A Minibinder for the Ribosomal Protein bS6 from a Chloroflexota Bacterium

The target is the small ribosomal subunit protein bS6 from a Chloroflexota bacterium, a component of the ribosome's small subunit. The chain modelled here may be only one domain of it.

Target sequence: MVVLDPNLDDAAIEAMNTRIQTLVTQRGGTIESVDAWGRRRLAYPIGRFRDGVYVLTRLRLPPGATVEIERALKLTESIIRHLLVRAVGLTPAPAAAASQE

The binder is a 94-residue minibinder with two helices and three strands. Structures and outcomes alike were computed, not measured: every effect described below rests on how a structure prediction model scored the interface. Whether any of these designs binds in reality is unknown.

Starting design: GRPRYSAEDLRAMAREMVEAAGVGVEIEIGIRVDDDGRYELVAEIRSRGRTREIVAPVPAKKDEPLSAELMQEKAAALADFVVALVEQDEEADQ

A model of the two together, with the target as the first chain:
């Protein structure tokens, strides 16, 4: 998940999505989908930013690429927040509270 | 040495930030260690009879002290993502 500067126009957002995809593919990753969640309010503001443009990019990474991708995202000024996650959808968590269901 | 934050401190901060955001769904925040010895934040979200698990790697090894910056950044990002995901689910189910 990346959150982009809310002041970017549509063309700049598309350029940033392309840049993110290039960052991933240059490090051996593959882009599976790009899902634009749109402009949303930040739950926790970043400086003067109160909202951002949320983009969920599904990707496949080789082992060890996560650290490199995270560093590249952190250095990108128009990305005001990022989080790499392994989303499991409806799969129950093993062993813990979720296994009760 | 000087106090540094633990994995439990990160988990507690993430839980507090998610609760303060007021998402209106049942959420459980945990932390675990992966096969490489690194921490993972785990958010379990239960909404509308469905359960989701979100795993966010933390670039810190087990037993390694966490900086305040790393803790704040990961906790806030997780809370922000959880809120956005719940809102996205509600919009999609409308």
């Amino acid at each position: 998940m990346v959150v982009l500067d809310p002041n970017l126009d549509d063309a700049a957002i598309e350029a940033m999505n392309t840049r993110i995809q290039t960052l991933v593919t240059q490090r051996g990753g593959t882009i599976e989908s790009v899902d634009a969640w749109g402009r949303r309010r930040l739950a926790y503001p970043i400086g003067r930013f109160r909202d951002g443009v949320y983009v969920l990019t599904r990707l496949r990474l080789p082992p060890g690429a996560t650290v490199e991708i995270e560093r590249a995202l952190k250095l990108t000024e128009s990305i005001i927040r990022h989080l790499l996650v392994r989303a499991v959808g409806l799969t129950p968590a093993p062993a813990a509270a979720a296994s009760q269901e | 040495g000087r106090p540094r934050y633990s994995a439990e401190d990160l988990r507690a901060m993430a839980r507090e930030m998610v609760e303060a955001a007021g998402v209106g769904v049942e959420i459980e925040i945990g932390i675990r260690v992966d096969d490489d010895g690194r921490y993972e934040l785990v958010a379990e979200i239960r909404s509308r009879g469905r359960t989701r698990e979100i795993v966010a790697p933390v670039p810190a090894k087990k037993d390694e002290p966490l900086s305040a910056e790393l803790m704040q950044e990961k906790a806030a990002a997780l809370a922000d993502f959880v809120v956005a995901l719940v809102e996205q689910d509600e919009e999609a189910d409308q």

The site on the target mixes greasy and charged surface. W37, Y44, Y54, L83, V85 and L90 offer aromatic or aliphatic contact. R40, R81 and R86 carry positive charge, while D35 and E70 carry negative charge. A loop from T91 to A95 lies at one edge. In the starting design, the binder's third strand paired through its backbone with the target's R86 and V88. Its second helix covered W37, Y44 and L83, with D80 bonded to R81 and Y54, and E87 and E91 to R40. Each mutant below was built on the best design so far, called the working design.

The first mutant carried one mutation, P57L. Set against the starting design, it was a predicted stronger binder of the target, by a plain margin, and it became the working design. Position 57 is in the binder's third strand, where proline had made only slight contact with the target's L84. Leucine lay against L84 and formed a backbone-to-backbone hydrogen bond with it. Elsewhere, the binder's E53 lost its backbone pairing with V88, so the gain was not free. A likely reason for the improvement is that leucine gives L84 a larger nonpolar partner.

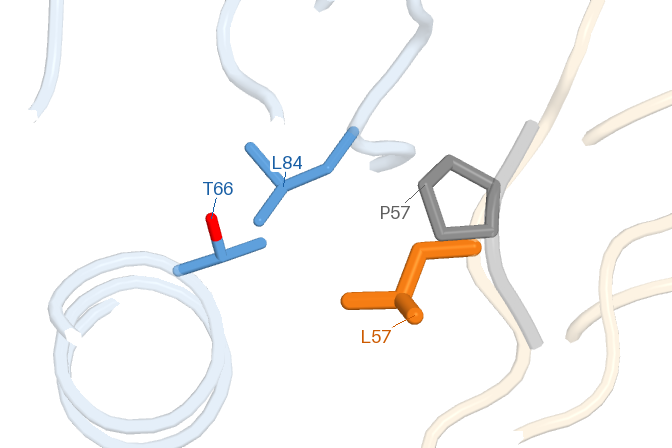
Close-up of P57L, with the old side chain in gray, the new one in orange and the target's T66 and L84 in blue. Only one of the repeated predictions is pictured each time, with dashes for its possible hydrogen bonds; the text goes by what most predictions agree on, which may be fewer bonds.

The next mutant combined T51V, A76E and Q88R. In the modelled complex it bound the target more favorably than the working design, again plainly, and all three mutations were carried forward. Position 51, in the third strand, had no steady target contact before or after. The other two are in the second helix. A76 had rested on the target's Y44; E76 kept that contact and added a salt bridge with R81. Q88 had touched W37 and hydrogen-bonded to R40; R88 stayed on W37 and formed a salt bridge with D35, though it also sat near R40, which has the same charge. The two new salt bridges probably helped, but the mutations were not tested apart.

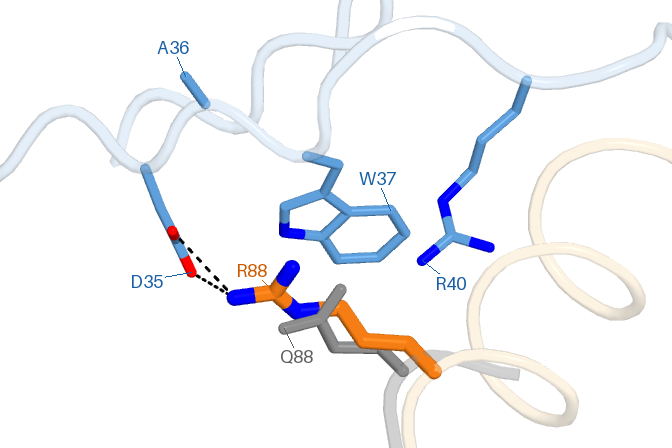
Close-up of Q88R, with the target's D35, A36, W37 and R40.

V55T and V83A were then introduced together. Judged against the working design, this mutant's predicted hold on the target was plainly firmer, and it became the new working design. T55, in the third strand, kept both the backbone hydrogen bond and the side-chain contact that V55 had made with the target's R86. In the second helix, V83 had rested on A43, and the smaller A83 scarcely reached it. L57 now also touched R86. With one position unchanged in its contacts and the other reduced, the contacts do not clearly explain the gain, and neither mutation can be given the credit.

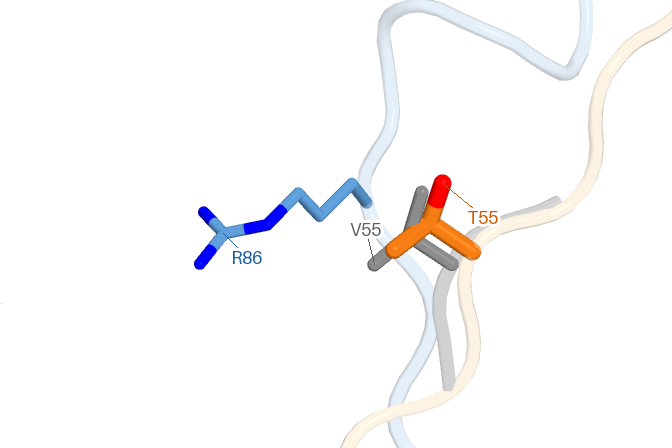
Close-up of V55T, with the target's R86.

R38Y was tested alone. Set against the working design, it was a predicted equivalent binder of the target, and the working design was kept. Position 38 is in the second strand, where the arginine lay against the target's V67. Tyrosine did the same. The binder's K74 gained a hydrogen bond to the backbone of H82, while L57 lost its contact with R86. V67 is nonpolar and needs no charged partner, which may be why either side chain served.

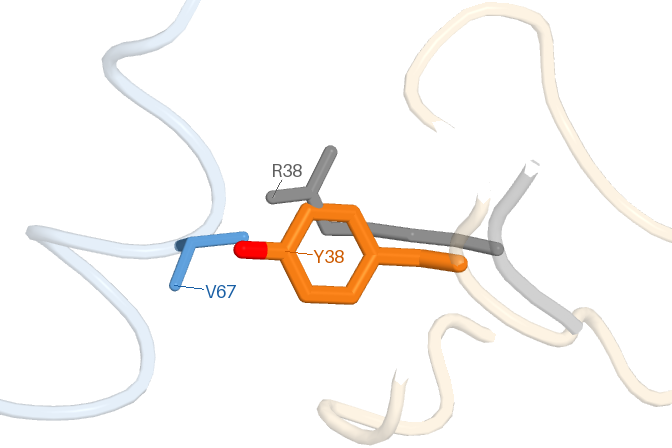
Close-up of R38Y, with the target's V67.

The following mutant paired M17L with K62Y. In the modelled complex it bound as favorably as the working design, which stayed in place. M17, in the first helix, touched the target's Y44 and held it with a hydrogen bond from the binder's backbone. L17 kept both contacts. K62, in a loop, had no steady contact with the target, and neither did Y62. Methionine and leucine are both nonpolar and similar in size, so the even result is unsurprising.

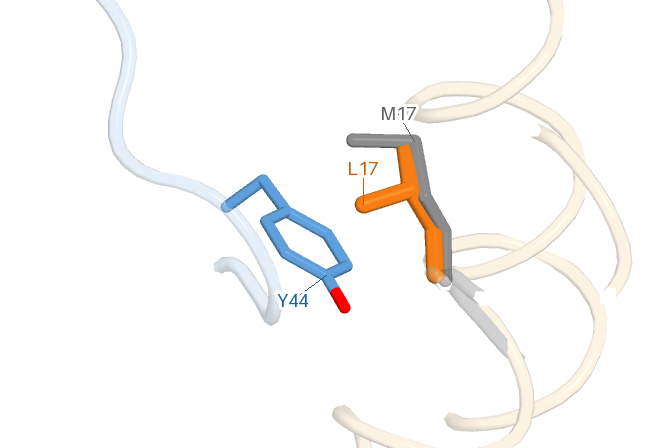
Close-up of M17L, with the target's Y44.

A20I and G49W were made together. Judged against the working design, the mutant's predicted hold on the target was plainly looser, and it was set aside. A20, in the first helix, had only brushed Y44; I20 did little more, reaching A43 and Y44 lightly. G49, in a loop, formed a backbone-to-backbone hydrogen bond with the target's A95, and W49 retained it. The contacts therefore do not account for the loss, and the two mutations cannot be separated.

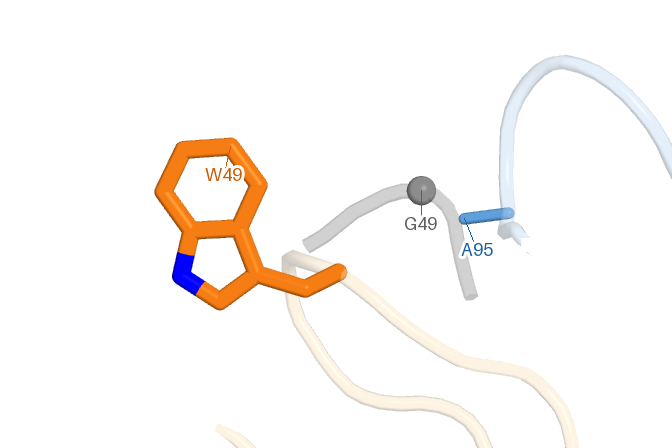
Close-up of G49W, with the target's A95.

R52A was a single mutation. Set against the working design, it was a predicted weaker binder of the target, by a plain margin, so R52 was retained. R52, in the third strand, used its side chain to hydrogen-bond to the backbone of the target's L90 and also lay against P92. A52 made only light contact with V88, G89 and L90. Other contacts went as well, among them V51's backbone pairing with A93 and F81's contact with L90. Alanine is too short and nonpolar to replace the arginine's hydrogen bond, which probably explains much of the loss.

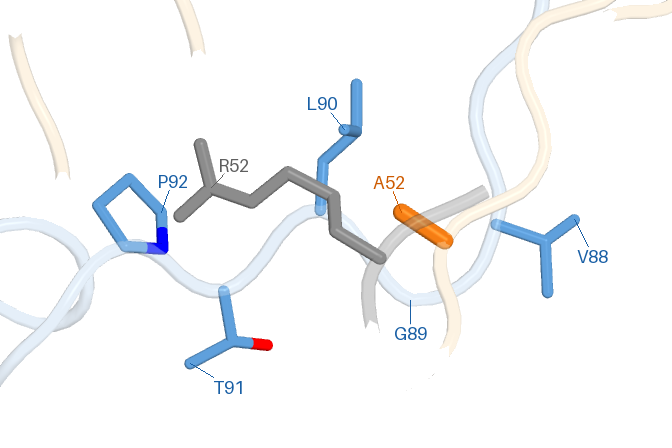
Close-up of R52A, with the target's V88, G89, L90, T91 and P92.

D34S was combined with A84W. In the modelled complex this mutant bound far less favorably than the working design, and neither mutation was kept. D34, in the first strand, had lightly touched R86, and S34 had no steady contact. A84, in the second helix, fitted against the target's W37 and Y54. W84 stayed on W37 and reached R40 and L56, but lost Y54. Contacts also disappeared elsewhere, including V51 with A93 and R52 with P92. The much larger tryptophan may have disturbed a close fit, though the loss of D34's charge near R86 could have contributed.

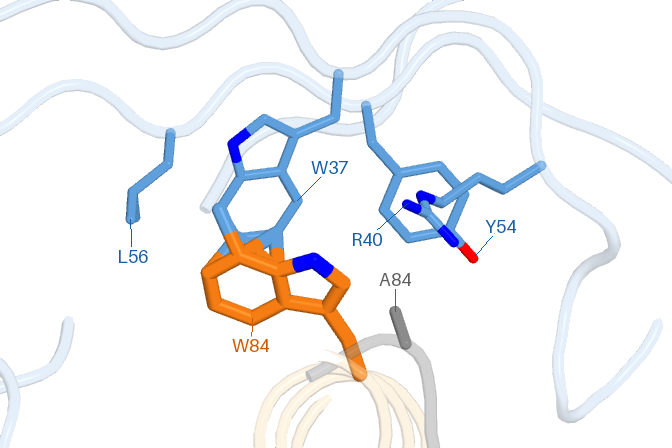
Close-up of A84W, with the target's W37, R40, Y54 and L56.

L66Y was tried by itself. Judged against the working design, its predicted hold on the target was plainly looser, and L66 was kept. Position 66 is in a loop, and neither leucine nor tyrosine made steady contact with the target. The only recorded change was that the binder's E73 no longer sat near the target's E70. Since those two residues have the same charge, their separation would not be expected to do harm. The interface offers no explanation for this result.

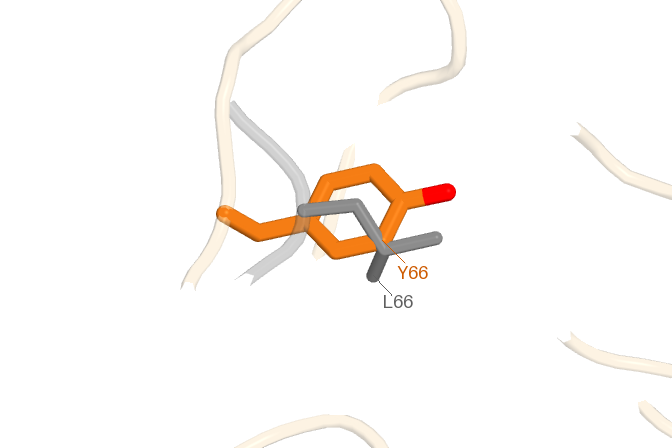
Close-up of L66Y, where no target residue is close enough to be drawn.

E40Q and E76D came as a pair. Set against the working design, the mutant was a predicted weaker binder of the target, by a plain margin, and was not adopted. E40, in the second strand, had a salt bridge with the target's R86; Q40 touched R86 only lightly. E76, in the second helix, had contacted Y44 and bridged R81; D76 kept Y44 but lost the bridge. Glutamine has no charge and aspartate is shorter than glutamate, so both changes plausibly weakened the pull on the target's arginines. Their separate shares are unknown.

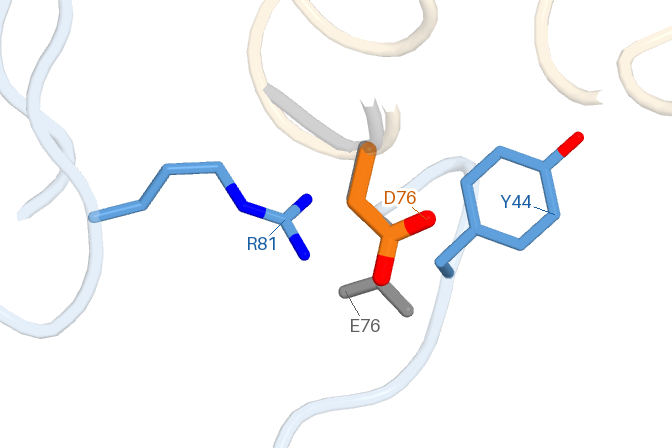
Close-up of E76D, with the target's Y44 and R81.

Another mutant joined M17L, R38Y and L70Y. In the modelled complex it bound plainly less favorably than the working design, which remained unchanged. L17 kept both of M17's contacts with Y44, and Y38 stayed against V67 as R38 had. L70, in the second helix, had no steady target contact, while Y70 lightly touched the target's E70 and K74. R38Y alone had been neutral, as had M17L alongside K62Y, so suspicion falls on L70Y. The combination does not prove it, and the contacts show no clear cause.

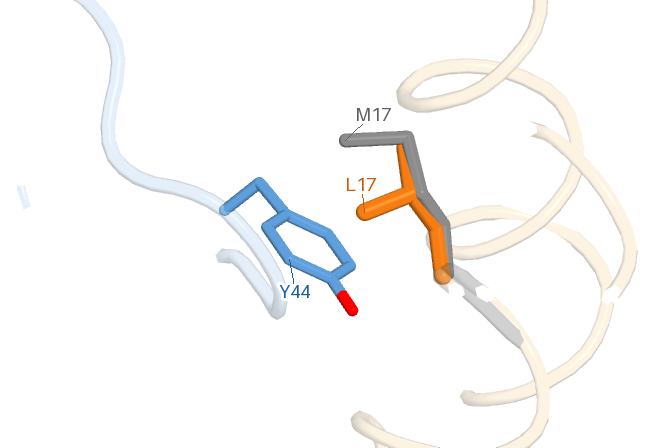
Close-up of M17L in the mutant that also carried R38Y and L70Y, with the target's Y44.

K74H and A79D were both placed in the second helix. Judged against the working design, this mutant's predicted hold on the target was far looser, and it was rejected. The binder's K74 had formed a salt bridge with the target's E70 and a hydrogen bond to H82. H74 made only faint contact with E70 and L83. A79 had rested on Y44; D79 kept that contact and added a hydrogen bond to Y44. The likeliest reason for the loss is that histidine, shorter and less reliably charged than lysine, did not replace the bridge to E70, but A79D may have played a part.

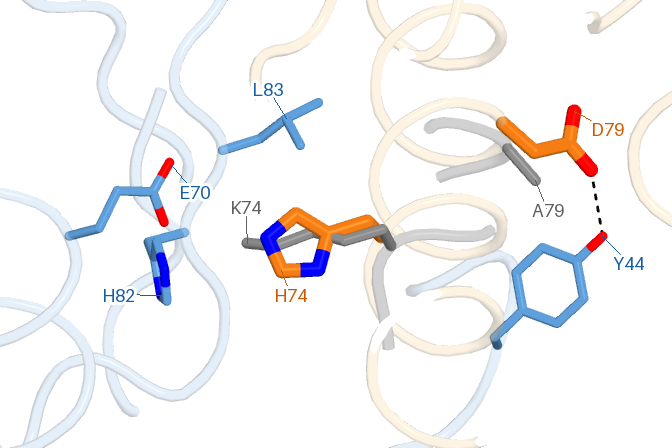
Close-up of K74H and A79D, with the target's Y44, E70, H82 and L83.

E53L was paired with D80Y. Set against the working design, the mutant was a predicted weaker binder of the target, by a plain margin, so E53 and D80 stayed. Position 53, in the third strand, only grazed G89 with either side chain. D80, in the second helix, had a salt bridge with R81 and hydrogen bonds to Y54 and the backbone of A43. Y80 spread over more of the target, from L42 to I46 as well as Y54 and R81, and hydrogen-bonded to the backbone of Y44. Tyrosine is uncharged and could not keep the bridge to R81, so the added contact area may not have made up for the lost charge.

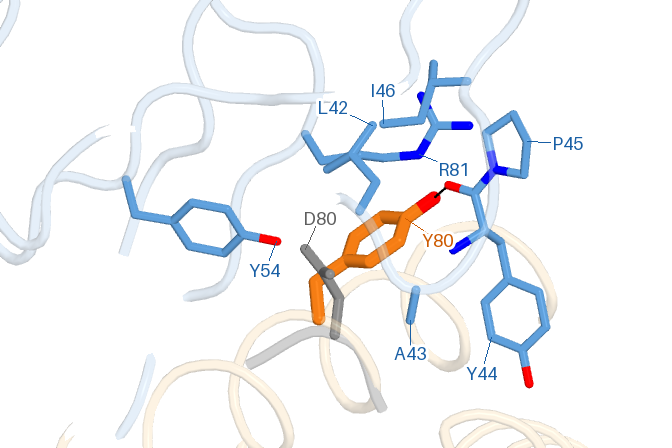
Close-up of D80Y, with the target's L42, A43, Y44, P45, I46, Y54 and R81.

M17I, K74A and D80E were combined next. In the modelled complex the mutant bound far less favorably than the working design, and none of the three was carried forward. I17 kept M17's backbone hydrogen bond and its contact with Y44. E80 preserved the salt bridge with R81 and the hydrogen bonds to Y54 and the backbone of A43, adding one to the backbone of Y44. A74 had no steady target contact, so both the bridge to E70 and the bond to H82 were gone. Alanine's lack of charge at position 74 is the most plausible reason, although the other two mutations cannot be cleared.

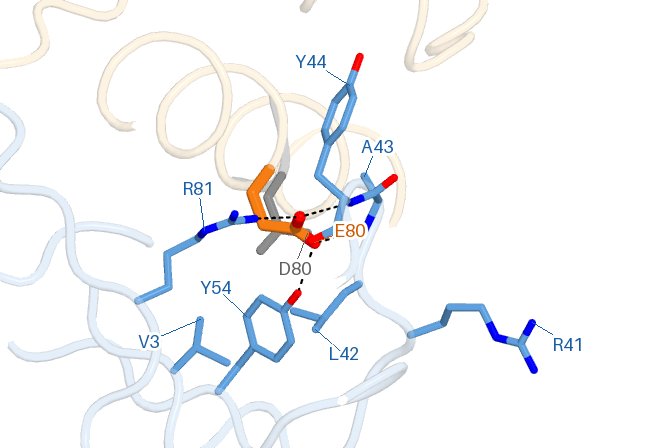
Close-up of D80E, with the target's V3, R41, L42, A43, Y44, Y54 and R81.

R50M was made together with R88H. Judged against the working design, this mutant's predicted hold on the target was plainly looser, and both arginines were retained. R50, in the third strand, had lain against P92, while M50 had no steady contact. R88, in the second helix, had bridged D35 and touched W37 and R40; H88 kept only W37. Nearby, R52 also lost P92 and V51 lost its backbone pairing with A93. Losing a dependable positive charge opposite D35 probably mattered, but R50M was not tested separately.

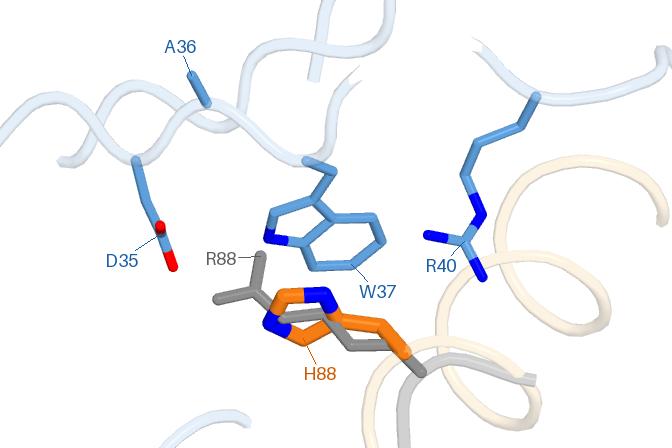
Close-up of R88H, with the target's D35, A36, W37 and R40.

P59Q and A84S were tested as a pair. Set against the working design, the mutant was a predicted equivalent binder of the target, and the working design stood. P59, in a loop, had rested on E70. Q59 touched T66, V67 and E70, with hydrogen bonds to T66 and E70. In the second helix, S84 kept A84's contacts with W37 and Y54, while K74 lost its hydrogen bond to H82. Serine is nearly as small as alanine, which may be why it fitted. The new polar contacts at position 59 brought no predicted net benefit.

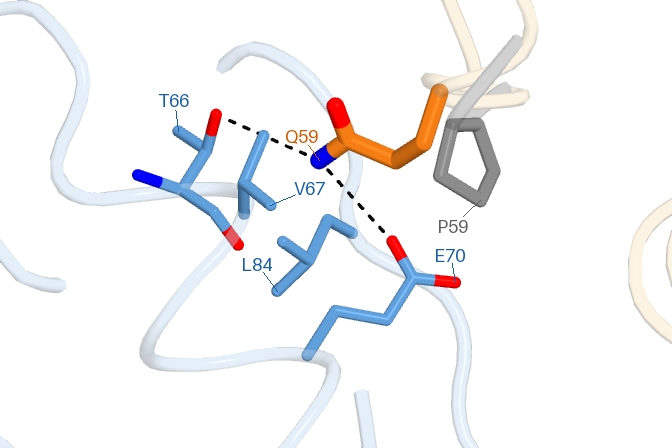
Close-up of P59Q, with the target's T66, V67, E70 and L84.

A21K, E76D and E87Y were introduced together. In the modelled complex the mutant bound far less favorably than the working design, and all three were dropped. K21, in the first helix, gained contact with A43 and Y44 and a hydrogen bond to the backbone of A43, where A21 had made only light contact. In the second helix, D76 lost the salt bridge that E76 had formed with R81, and Y87 lost the one that E87 had formed with R40. Losing two opposite-charge pairs probably outweighed the gain at position 21, though the share of each mutation is unresolved.

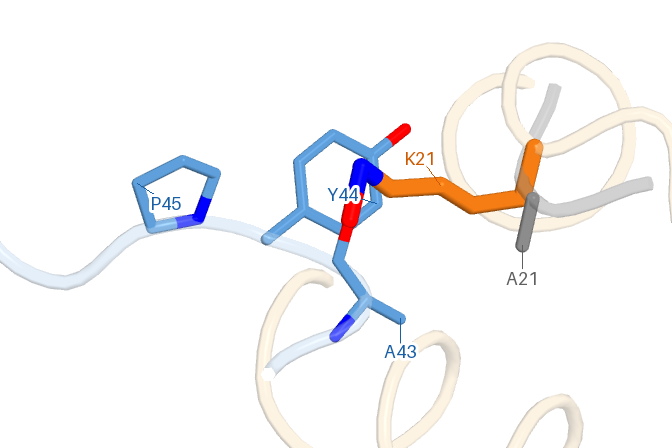
Close-up of A21K, with the target's A43, Y44 and P45.

The best design overall was therefore the one carrying P57L, T51V, A76E, Q88R, V55T and V83A, and it was predicted to bind far better than the starting design.

Final design: GRPRYSAEDLRAMAREMVEAAGVGVEIEIGIRVDDDGRYELVAEIRSRGRVREITALVPAKKDEPLSAELMQEKAEALADFVAALVERDEEADQ

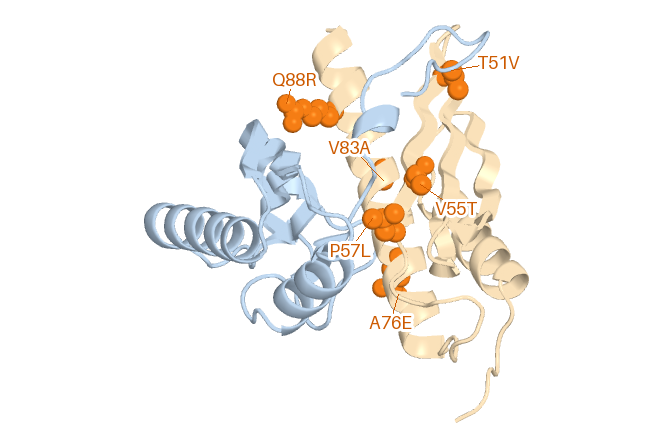
The whole final complex, with the target in pale blue, the binder in pale orange and the side chains that differ from the start shown as orange spheres.

The predictions favor a binder that meets this target's charges with opposite charges and keeps its greasy contacts close. Along the third strand, a nonpolar side chain suits position 57, opposite L84, and arginine at 52 is the best supported of the polar choices, since its removal alone weakened the predicted hold. On the second helix, lysine at 74 appears to matter for reaching E70: both mutants that lost it fared far worse, though each carried other mutations. Glutamate at 76 and aspartate at 80 face R81, glutamate at 87 faces R40, and arginine at 88 faces D35. The modelled contacts support these charges, but none was isolated. The same caution applies to glutamate at 40, opposite R86.

Position 84 seems to want a small residue, as serine was tolerated beside P59Q while tryptophan appeared in a much weaker mutant. Positions 17 and 38 look more forgiving: leucine can probably stand in for methionine at 17, and tyrosine for arginine at 38. What the predictions advise against is giving up a charged partner for extra bulk or surface contact, or shortening a side chain that reaches a salt bridge. They also advise care away from the interface, because L66Y weakened the predicted hold without touching the target at all.